# Reading the interface between a minibinder and a PilZ domain protein

The starting design is a helical minibinder of 67 residues, modelled lying across surface loops of a PilZ domain-containing protein from Thiotrichaceae.

Target sequence: MENEYPPRPPRKELLFYLNILDEKTHEPLGHLVNLSNEGMMIIITDKLSAFQKGQVKNVSLQLPDFDEFTKKFINLQVEIRWMKPDINPTLYRIGCYFVEINSDDLPIIKQVQDVLGF

Starting binder: HEIIEKIYRQLPDENKELFLEYMEEHEDELEELFERYYREGLSERQLAREIVERFRKFVEEYLKQQQ

Predicted structure:
């Protein structure tokens, strides 16, 4: 049996591979696609049933591996605001807002935006 | 250069081959960028931002050609 394996084309929105994990279980949830001071957009491949509009989730955002980032992850609490299919039909986009931003995390979020050009 | 390997390692697998093409096509420009940044003492993050931004534009042009 030969599975068709469609190649994933390069994407300008997913240049860096930054994981989003469940904070408690550390299970991979998806990957960062966009980041602002107010929230983020992630892309997922798993069951959409893990996400519901209005849900509050505690997640860990992987930080880029450069010298200025002394932490590997930061923990964020987000509210799921919308869920849409991606142009790739095997993927979904999740848009979420930060419930609150720890004042210590805001400079880090800005540094990530700076490096990735968000 | 160490920053190039850090960027490469953090790219999704599907972007890695295109990044190698980018590096080959822009070798002279990247060497000039590194000399300038080392001379001016710029941070690793500032250098990474510049390379990532240039690579993003390269990907955009690549995707236009696929249309």

The binder's helix 1 rests on target Phe16 and Phe66, the loop after it follows target Leu14 to Tyr17, and helix 3 reaches target Asp114 and Val115. All structures and effects here come from a prediction model and may not reflect real binding.

Each round mutates the binder and compares it with the parent sequence, the best design so far.

## The binder's helices

Round 1. Do Arg9→Lys and Leu63→Ala favour binding or disfavour it?

Result: They are predicted to disfavour it. In the parent, Arg9 forms a salt bridge with target Asp65, and Leu63 grazes target Pro10. The model cannot place the variant reliably, so the cause is unclear.

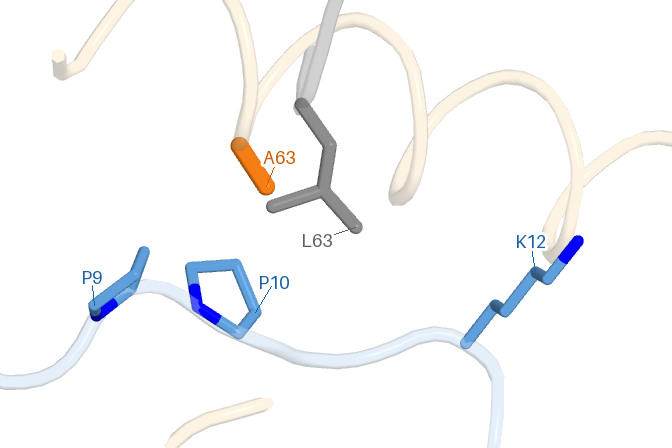
Leu63→Ala near target Pro9, Pro10 and Lys12, with the old side chain gray, the new one orange and target residues blue. Each close-up shows one of several predicted models, with close polar atoms joined by dashes; a bond that most other predictions lack is treated as absent in the text.

Round 2. Do Leu18→Ile and Arg45→His bring about stronger binding than the parent's?

Result: No, predicted binding roughly matches it, and the parent stays. Ile18 loses Leu18's packing on target Pro10. His45 replaces the salt bridge to target Asp114 with a hydrogen bond and gains a backbone hydrogen bond to target Glu68, perhaps compensating.

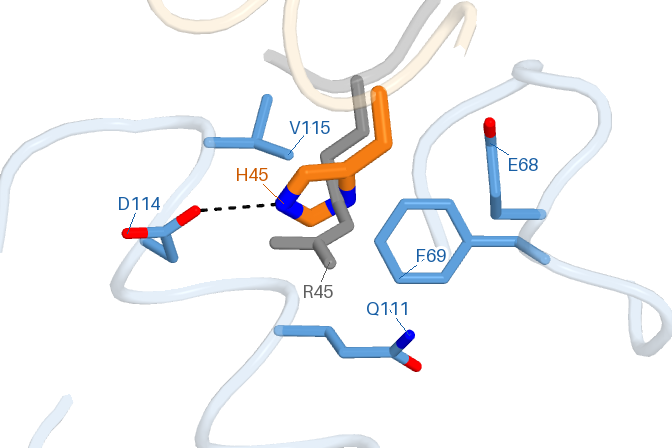
Arg45→His among target Glu68, Phe69, Asp114 and Val115.

Round 3. Is the Ile4→Leu, Val52→Ile variant a stronger binder?

Result: Yes, stronger in the prediction, and both mutations carry forward. Position 4 has no stable target contact either way. Ile52 packs on target Phe16 as valine did; its extra carbon may fill the space better, though the contacts show no clear gain.

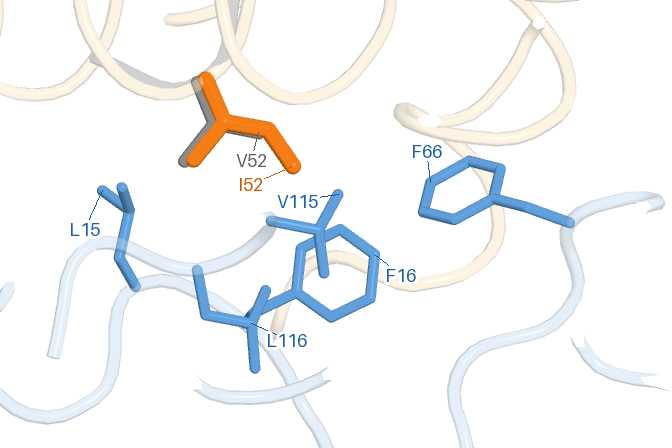
Val52→Ile near target Leu15, Phe16 and Phe66.

## Around target Phe16 and Phe66

Round 4. Do Ile3→Tyr and Pro12→Val favour binding?

Result: They strongly disfavour it in the model, which finds no dependable placement. Ile3 sits on target Phe66 in the parent, and Pro12 on target Leu15, Phe16 and Tyr17. Either the bulkier ring or the altered loop could disturb this packing.

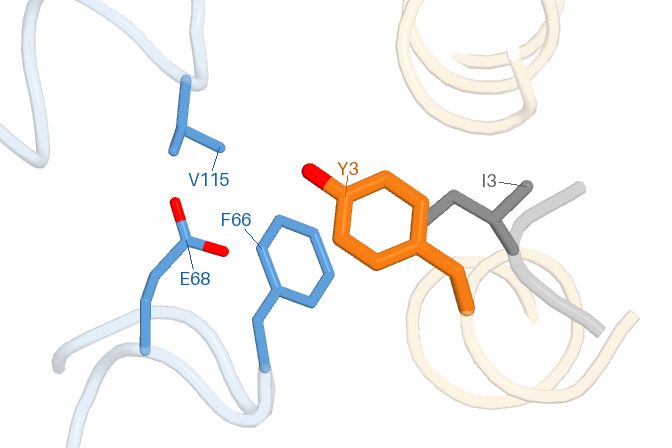
Ile3→Tyr near target Phe66, Glu68 and Val115.

Round 5. Do Glu44→Asp and Arg49→Ser strengthen binding?

Result: No, predicted binding weakens. Asp44 loses the packing on target Phe66 and the hydrogen bond to target Asp67's backbone, yet stays near that residue's like charge. Ser49 hydrogen-bonds to target Asp114's backbone but gives up the salt bridge. Both side chains may be too short.

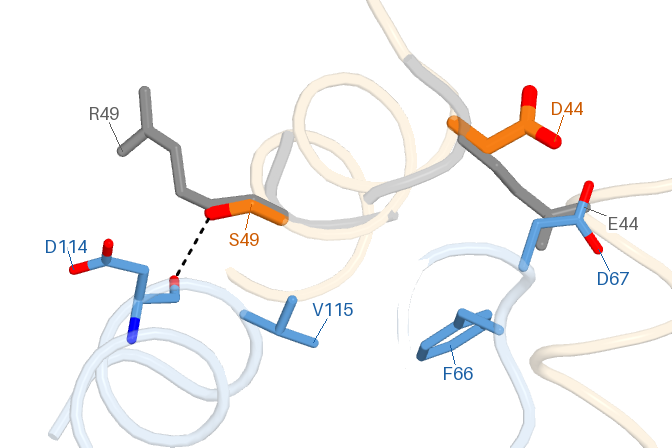
Arg49→Ser and Glu44→Asp with target Phe66, Asp67, Asp114 and Val115.

Round 6. Is the Ile3→Met, Glu44→Asn variant a stronger binder?

Result: No, it is modelled as weaker. Met3 still packs on target Phe66, but Asn44 only brushes target Asp67. Removing the charge clash may not repay the loss of glutamate's packing and hydrogen bond.

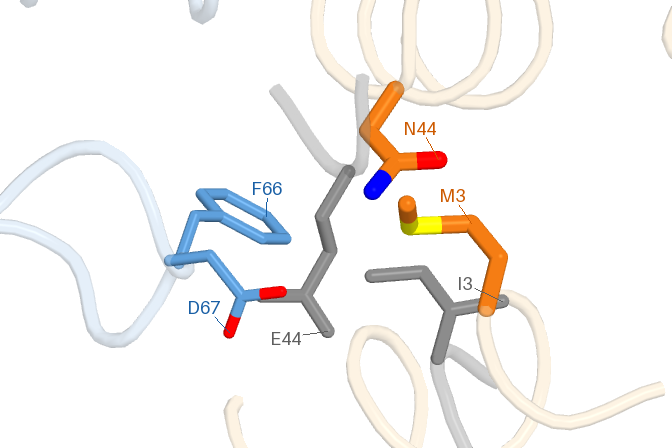
Glu44→Asn and Ile3→Met beside target Phe66 and Asp67.

Round 7. Do Gln10→Val and Tyr62→Lys help or hinder binding?

Result: They are expected to hinder it greatly, and the variant's placement is uncertain. The parent's Gln10 packs on target Phe16 and hydrogen-bonds to the backbones of target Tyr17 and Asp65; Tyr62 covers target Pro10. Valine, short and branched, may suit this helix end poorly.

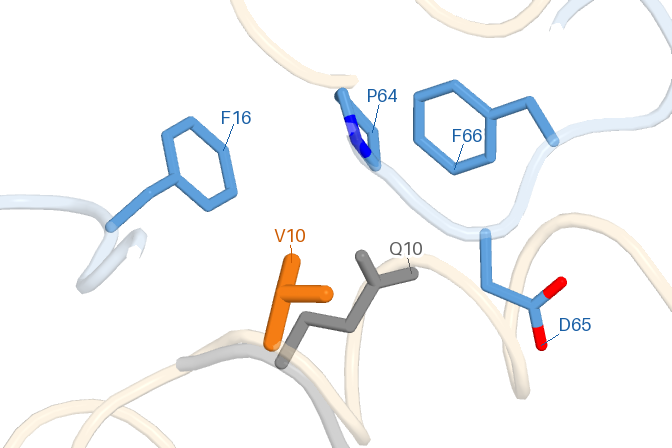
Gln10→Val near target Phe16, Asp65 and Phe66.

## The binder's first loop and its flanks

Round 8. Do Pro12→Phe and Glu14→Asp bring about stronger binding?

Result: No, computed binding is about level, and neither is kept. Unlike proline, Phe12 has a backbone NH, and it pairs with target Leu15's backbone while also reaching target Leu14 and His31. Asp14 keeps the salt bridge to target Arg8. The added contacts bring no evident benefit.

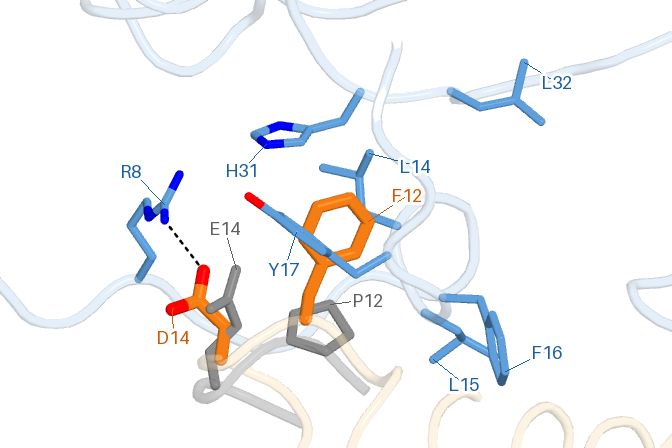
Pro12→Phe and Glu14→Asp with target Arg8, Leu15, Tyr17 and His31.

Round 9. Is the Pro12→Gln, Asn15→Leu variant a stronger binder?

Result: No, it is predicted to be weaker. Gln12 also pairs with target Leu15's backbone but leaves target Phe16 and Tyr17. Leu15 of the binder cannot make asparagine's hydrogen bonds to the backbone of target Arg11 and Leu14. These losses may outweigh the gains.

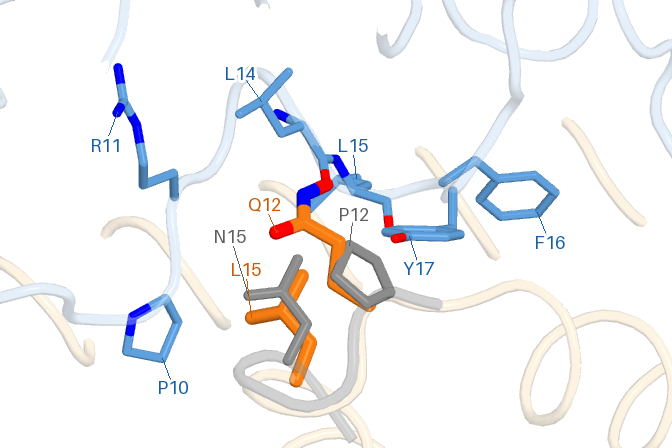
Pro12→Gln and Asn15→Leu along target Arg11, Leu14, Phe16 and Tyr17.

Round 10. Do Ile3→Leu and Gln10→Met favour binding?

Result: The model says they disfavour it. Leu3 stays on target Phe66. Met10 keeps the backbone pairing with target Tyr17 and packs on target Phe16, Pro64 and Phe66, but loses the hydrogen bond to target Asp65, suggesting that glutamine's amide is useful here.

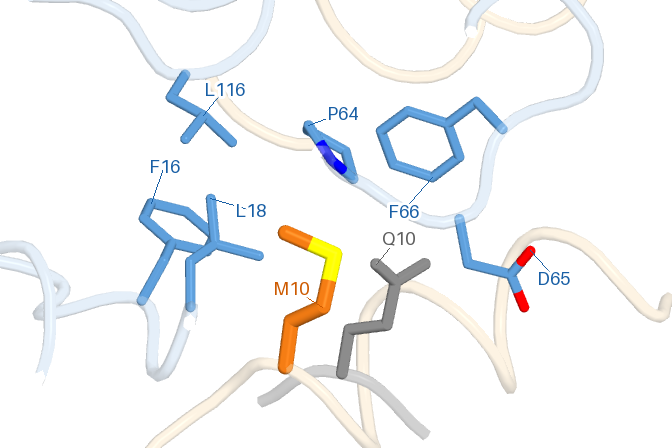
Gln10→Met among target Phe16, Pro64, Asp65 and Phe66.

## Helix 3 and its neighbours

Round 11. Do Glu14→Thr and Arg45→Lys bring about stronger binding?

Result: Yes, much stronger binding is predicted, and both enter the parent sequence. The binder shifts on the target. Thr14 gives up the salt bridge to target Arg8, and Ile3 and Lys6 leave target Phe66. Where Arg45 bridged target Glu68 and Asp114, Lys45 pairs with target Asp65, while Arg49 takes over Glu68 and packs on Phe66. The new arrangement may match charges better, but neither mutation can be credited alone.

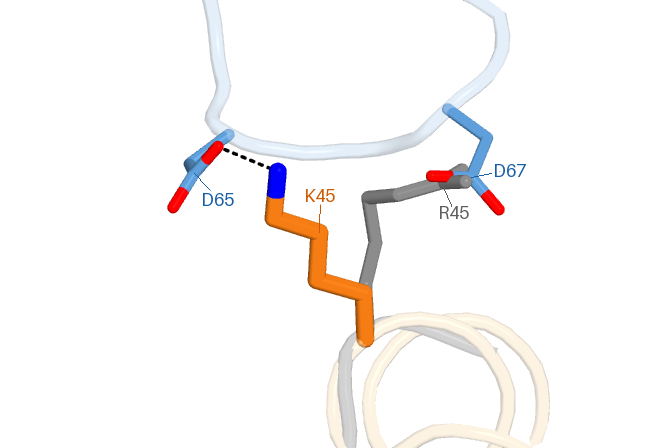
Arg45→Lys near target Asp65 and Asp67, with the old binder laid onto the new pose.

Round 12. Is the Arg49→Val, Val59→Trp variant a stronger binder?

Result: No, far weaker by prediction, with no trustworthy pose. Valine cannot form Arg49's salt bridge to target Glu68, and tryptophan may crowd Val59's place against target Leu15 and Phe118.

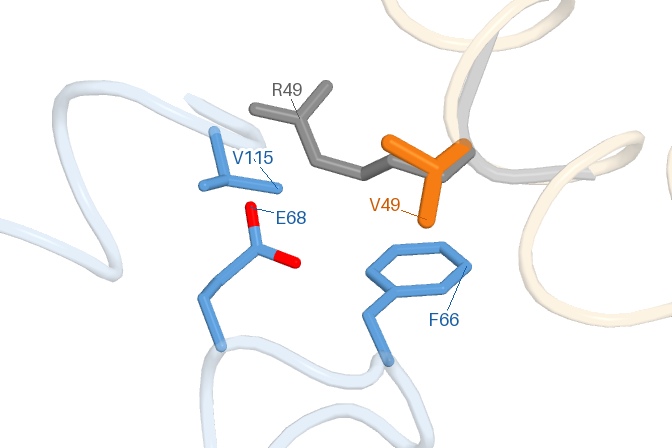
Arg49→Val near target Phe66, Glu68 and Val115, with the variant laid onto the earlier pose.

Round 13. Do Ile52→Tyr and Arg56→Val favour binding or disfavour it?

Result: They sharply disfavour it in the model, which cannot settle the complex. Tyrosine may be too large for Ile52's spot on target Phe16 and Phe66. Valine lacks the reach and donors with which Arg56 hydrogen-bonds to the backbone of target Asp114 and Gly117.

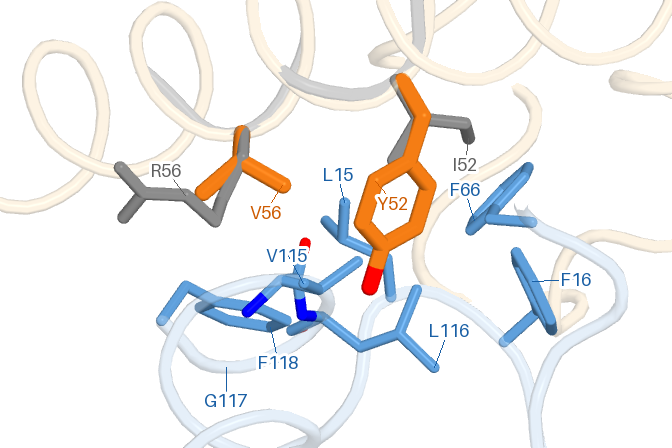
Arg56→Val and Ile52→Tyr near target Phe16, Phe66 and Gly117, with the variant laid onto the earlier pose.

Round 14. Do Gln10→Ile and Arg56→His strengthen binding?

Result: No, predicted binding falls steeply, and the pose is unreliable. Gln10 only skims target Phe16 in this parent. Arg56 lies along target Leu15, Leu116 and Gly117, a span histidine probably cannot cover, though a branched residue at 10 may also hurt.

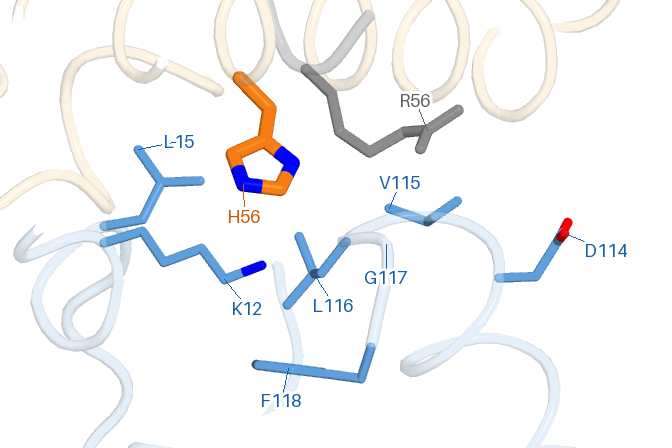
Arg56→His near target Leu15, Asp114, Leu116 and Gly117.

## Along target Glu13 to Tyr17

Round 15. Is the Pro12→Arg, Glu60→Lys variant a stronger binder?

Result: Yes, it is computed to be stronger, and both mutations are kept. Arg12 retains proline's packing on target Phe16 and Tyr17, pairs with target Leu15's backbone, forms a salt bridge with target Glu13 and hydrogen-bonds to target Val33's backbone. Lys60 packs on target Phe118 as glutamate did. The contacts point to Arg12, although Lys60's charge may contribute.

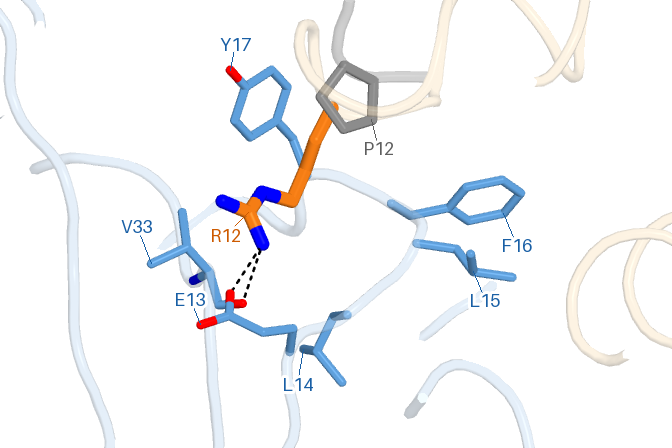
Pro12→Arg with target Glu13, Leu15, Phe16, Tyr17 and Val33.

Round 16. Do Arg12→Gln and Arg49→Glu favour binding?

Result: They are predicted to disfavour it heavily, leaving no credible placement. Glutamine lacks the charge for target Glu13, and Glu49 would likely repel target Glu68, arginine's partner.

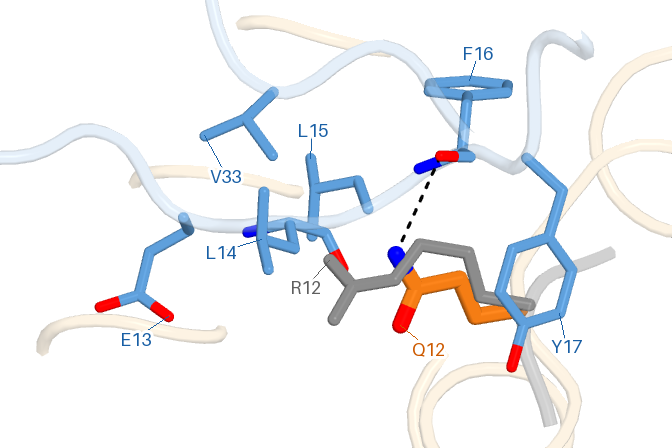
Arg12→Gln near target Glu13, Tyr17 and Val33.

Round 17. Do Arg12→Gln and Lys45→Asp bring about stronger binding?

Result: No, modelled binding weakens greatly. Gln12 keeps the backbone pairing with target Leu15 but loses target Glu13 and Val33. Asp45 trades the salt bridge to target Asp65 for backbone hydrogen bonds beside the like-charged target Asp67. Hydrogen bonds seem a poor substitute for complementary charge here.

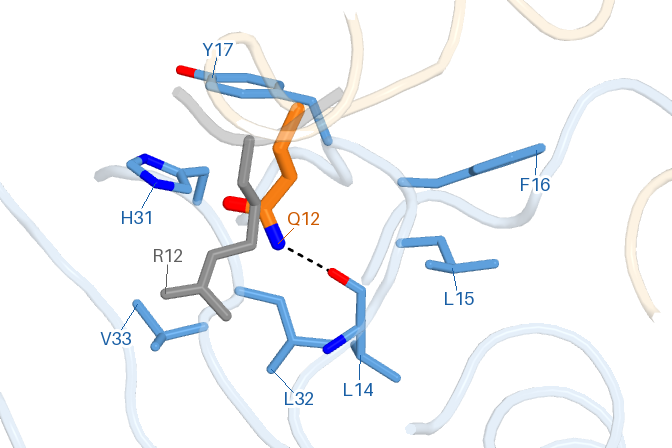
Arg12→Gln beside target Leu15, Phe16, Tyr17 and Val33.

Round 18. Is the Ile7→Phe, Leu11→Asn variant a stronger binder?

Result: No, it is expected to be much weaker. Phe7 packs on target Phe16, which isoleucine only grazed, but polar Asn11 largely loses leucine's contact with target Leu15 and Phe16. Arg12 also slips off both, suggesting that Leu11 helps seat the loop.

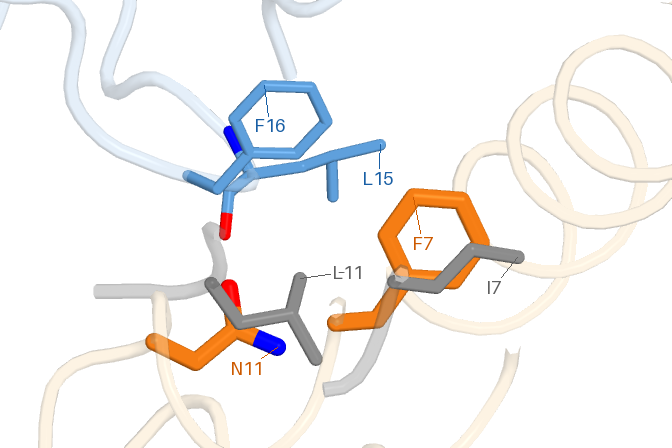
Leu11→Asn and Ile7→Phe against target Leu15 and Phe16.

Round 19. Do Arg12→Glu and Arg56→Tyr favour binding or disfavour it?

Result: They strongly disfavour it in the prediction, and the pose cannot be trusted. Glu12 would face target Glu13 with a like charge, while rigid tyrosine probably cannot reproduce Arg56's hydrogen bond to target Gly117's backbone.

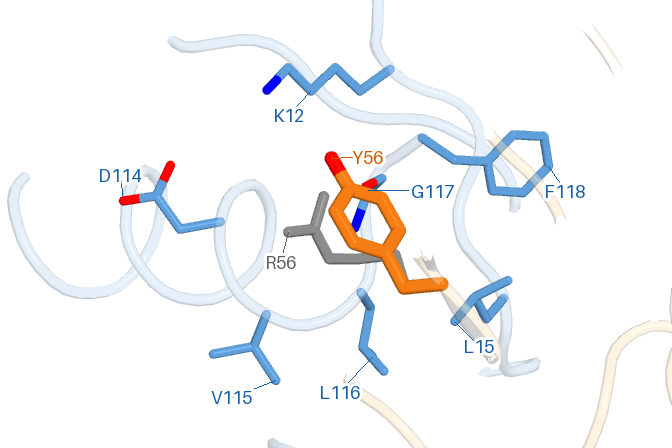
Arg56→Tyr near target Leu15, Leu116 and Gly117, with the variant laid onto the earlier pose.

## The whole interface

The best design comes from round 15 and carries Ile4→Leu, Pro12→Arg, Glu14→Thr, Arg45→Lys, Val52→Ile and Glu60→Lys. Its interface is confidently modelled, and it is predicted to bind far better than the start.

Final binder: HEILEKIYRQLRDTNKELFLEYMEEHEDELEELFERYYREGLSEKQLAREIIERFRKFVKEYLKQQQ

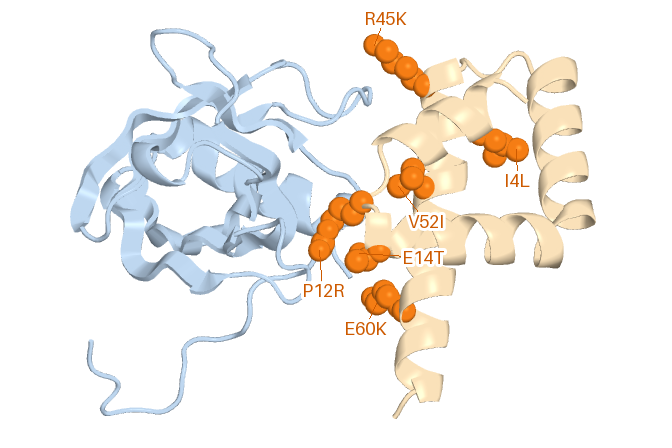
The final complex, with the target pale blue, the binder pale orange and side chains that differ from the start as orange spheres.

What does this target want? The predictions favour long, positive side chains facing its acids: binder Arg12 at target Glu13, Lys45 at Asp65 and Arg49 at Glu68. They also favour Arg56, which reaches the backbone of target Gly117.

Between these, they favour medium-sized aliphatic residues, with binder Leu11 on target Leu15 and Phe16, and Ile52 on target Phe16 and Phe66. Binder Phe55 covers target Leu15, while Val59, Lys60 and Leu63 meet target Phe118. Binder Gln10, Arg12 and Asp13 use their backbones to hold target Leu15 and Tyr17.

Since mutations came in pairs, the cautions are inferences. The predictions argue against acids at binder positions 12, 45 and 49, hydrophobic replacements for Gln10, a polar residue at 11, large aromatics at 52 or 59, and giving up arginine at 49 or 56.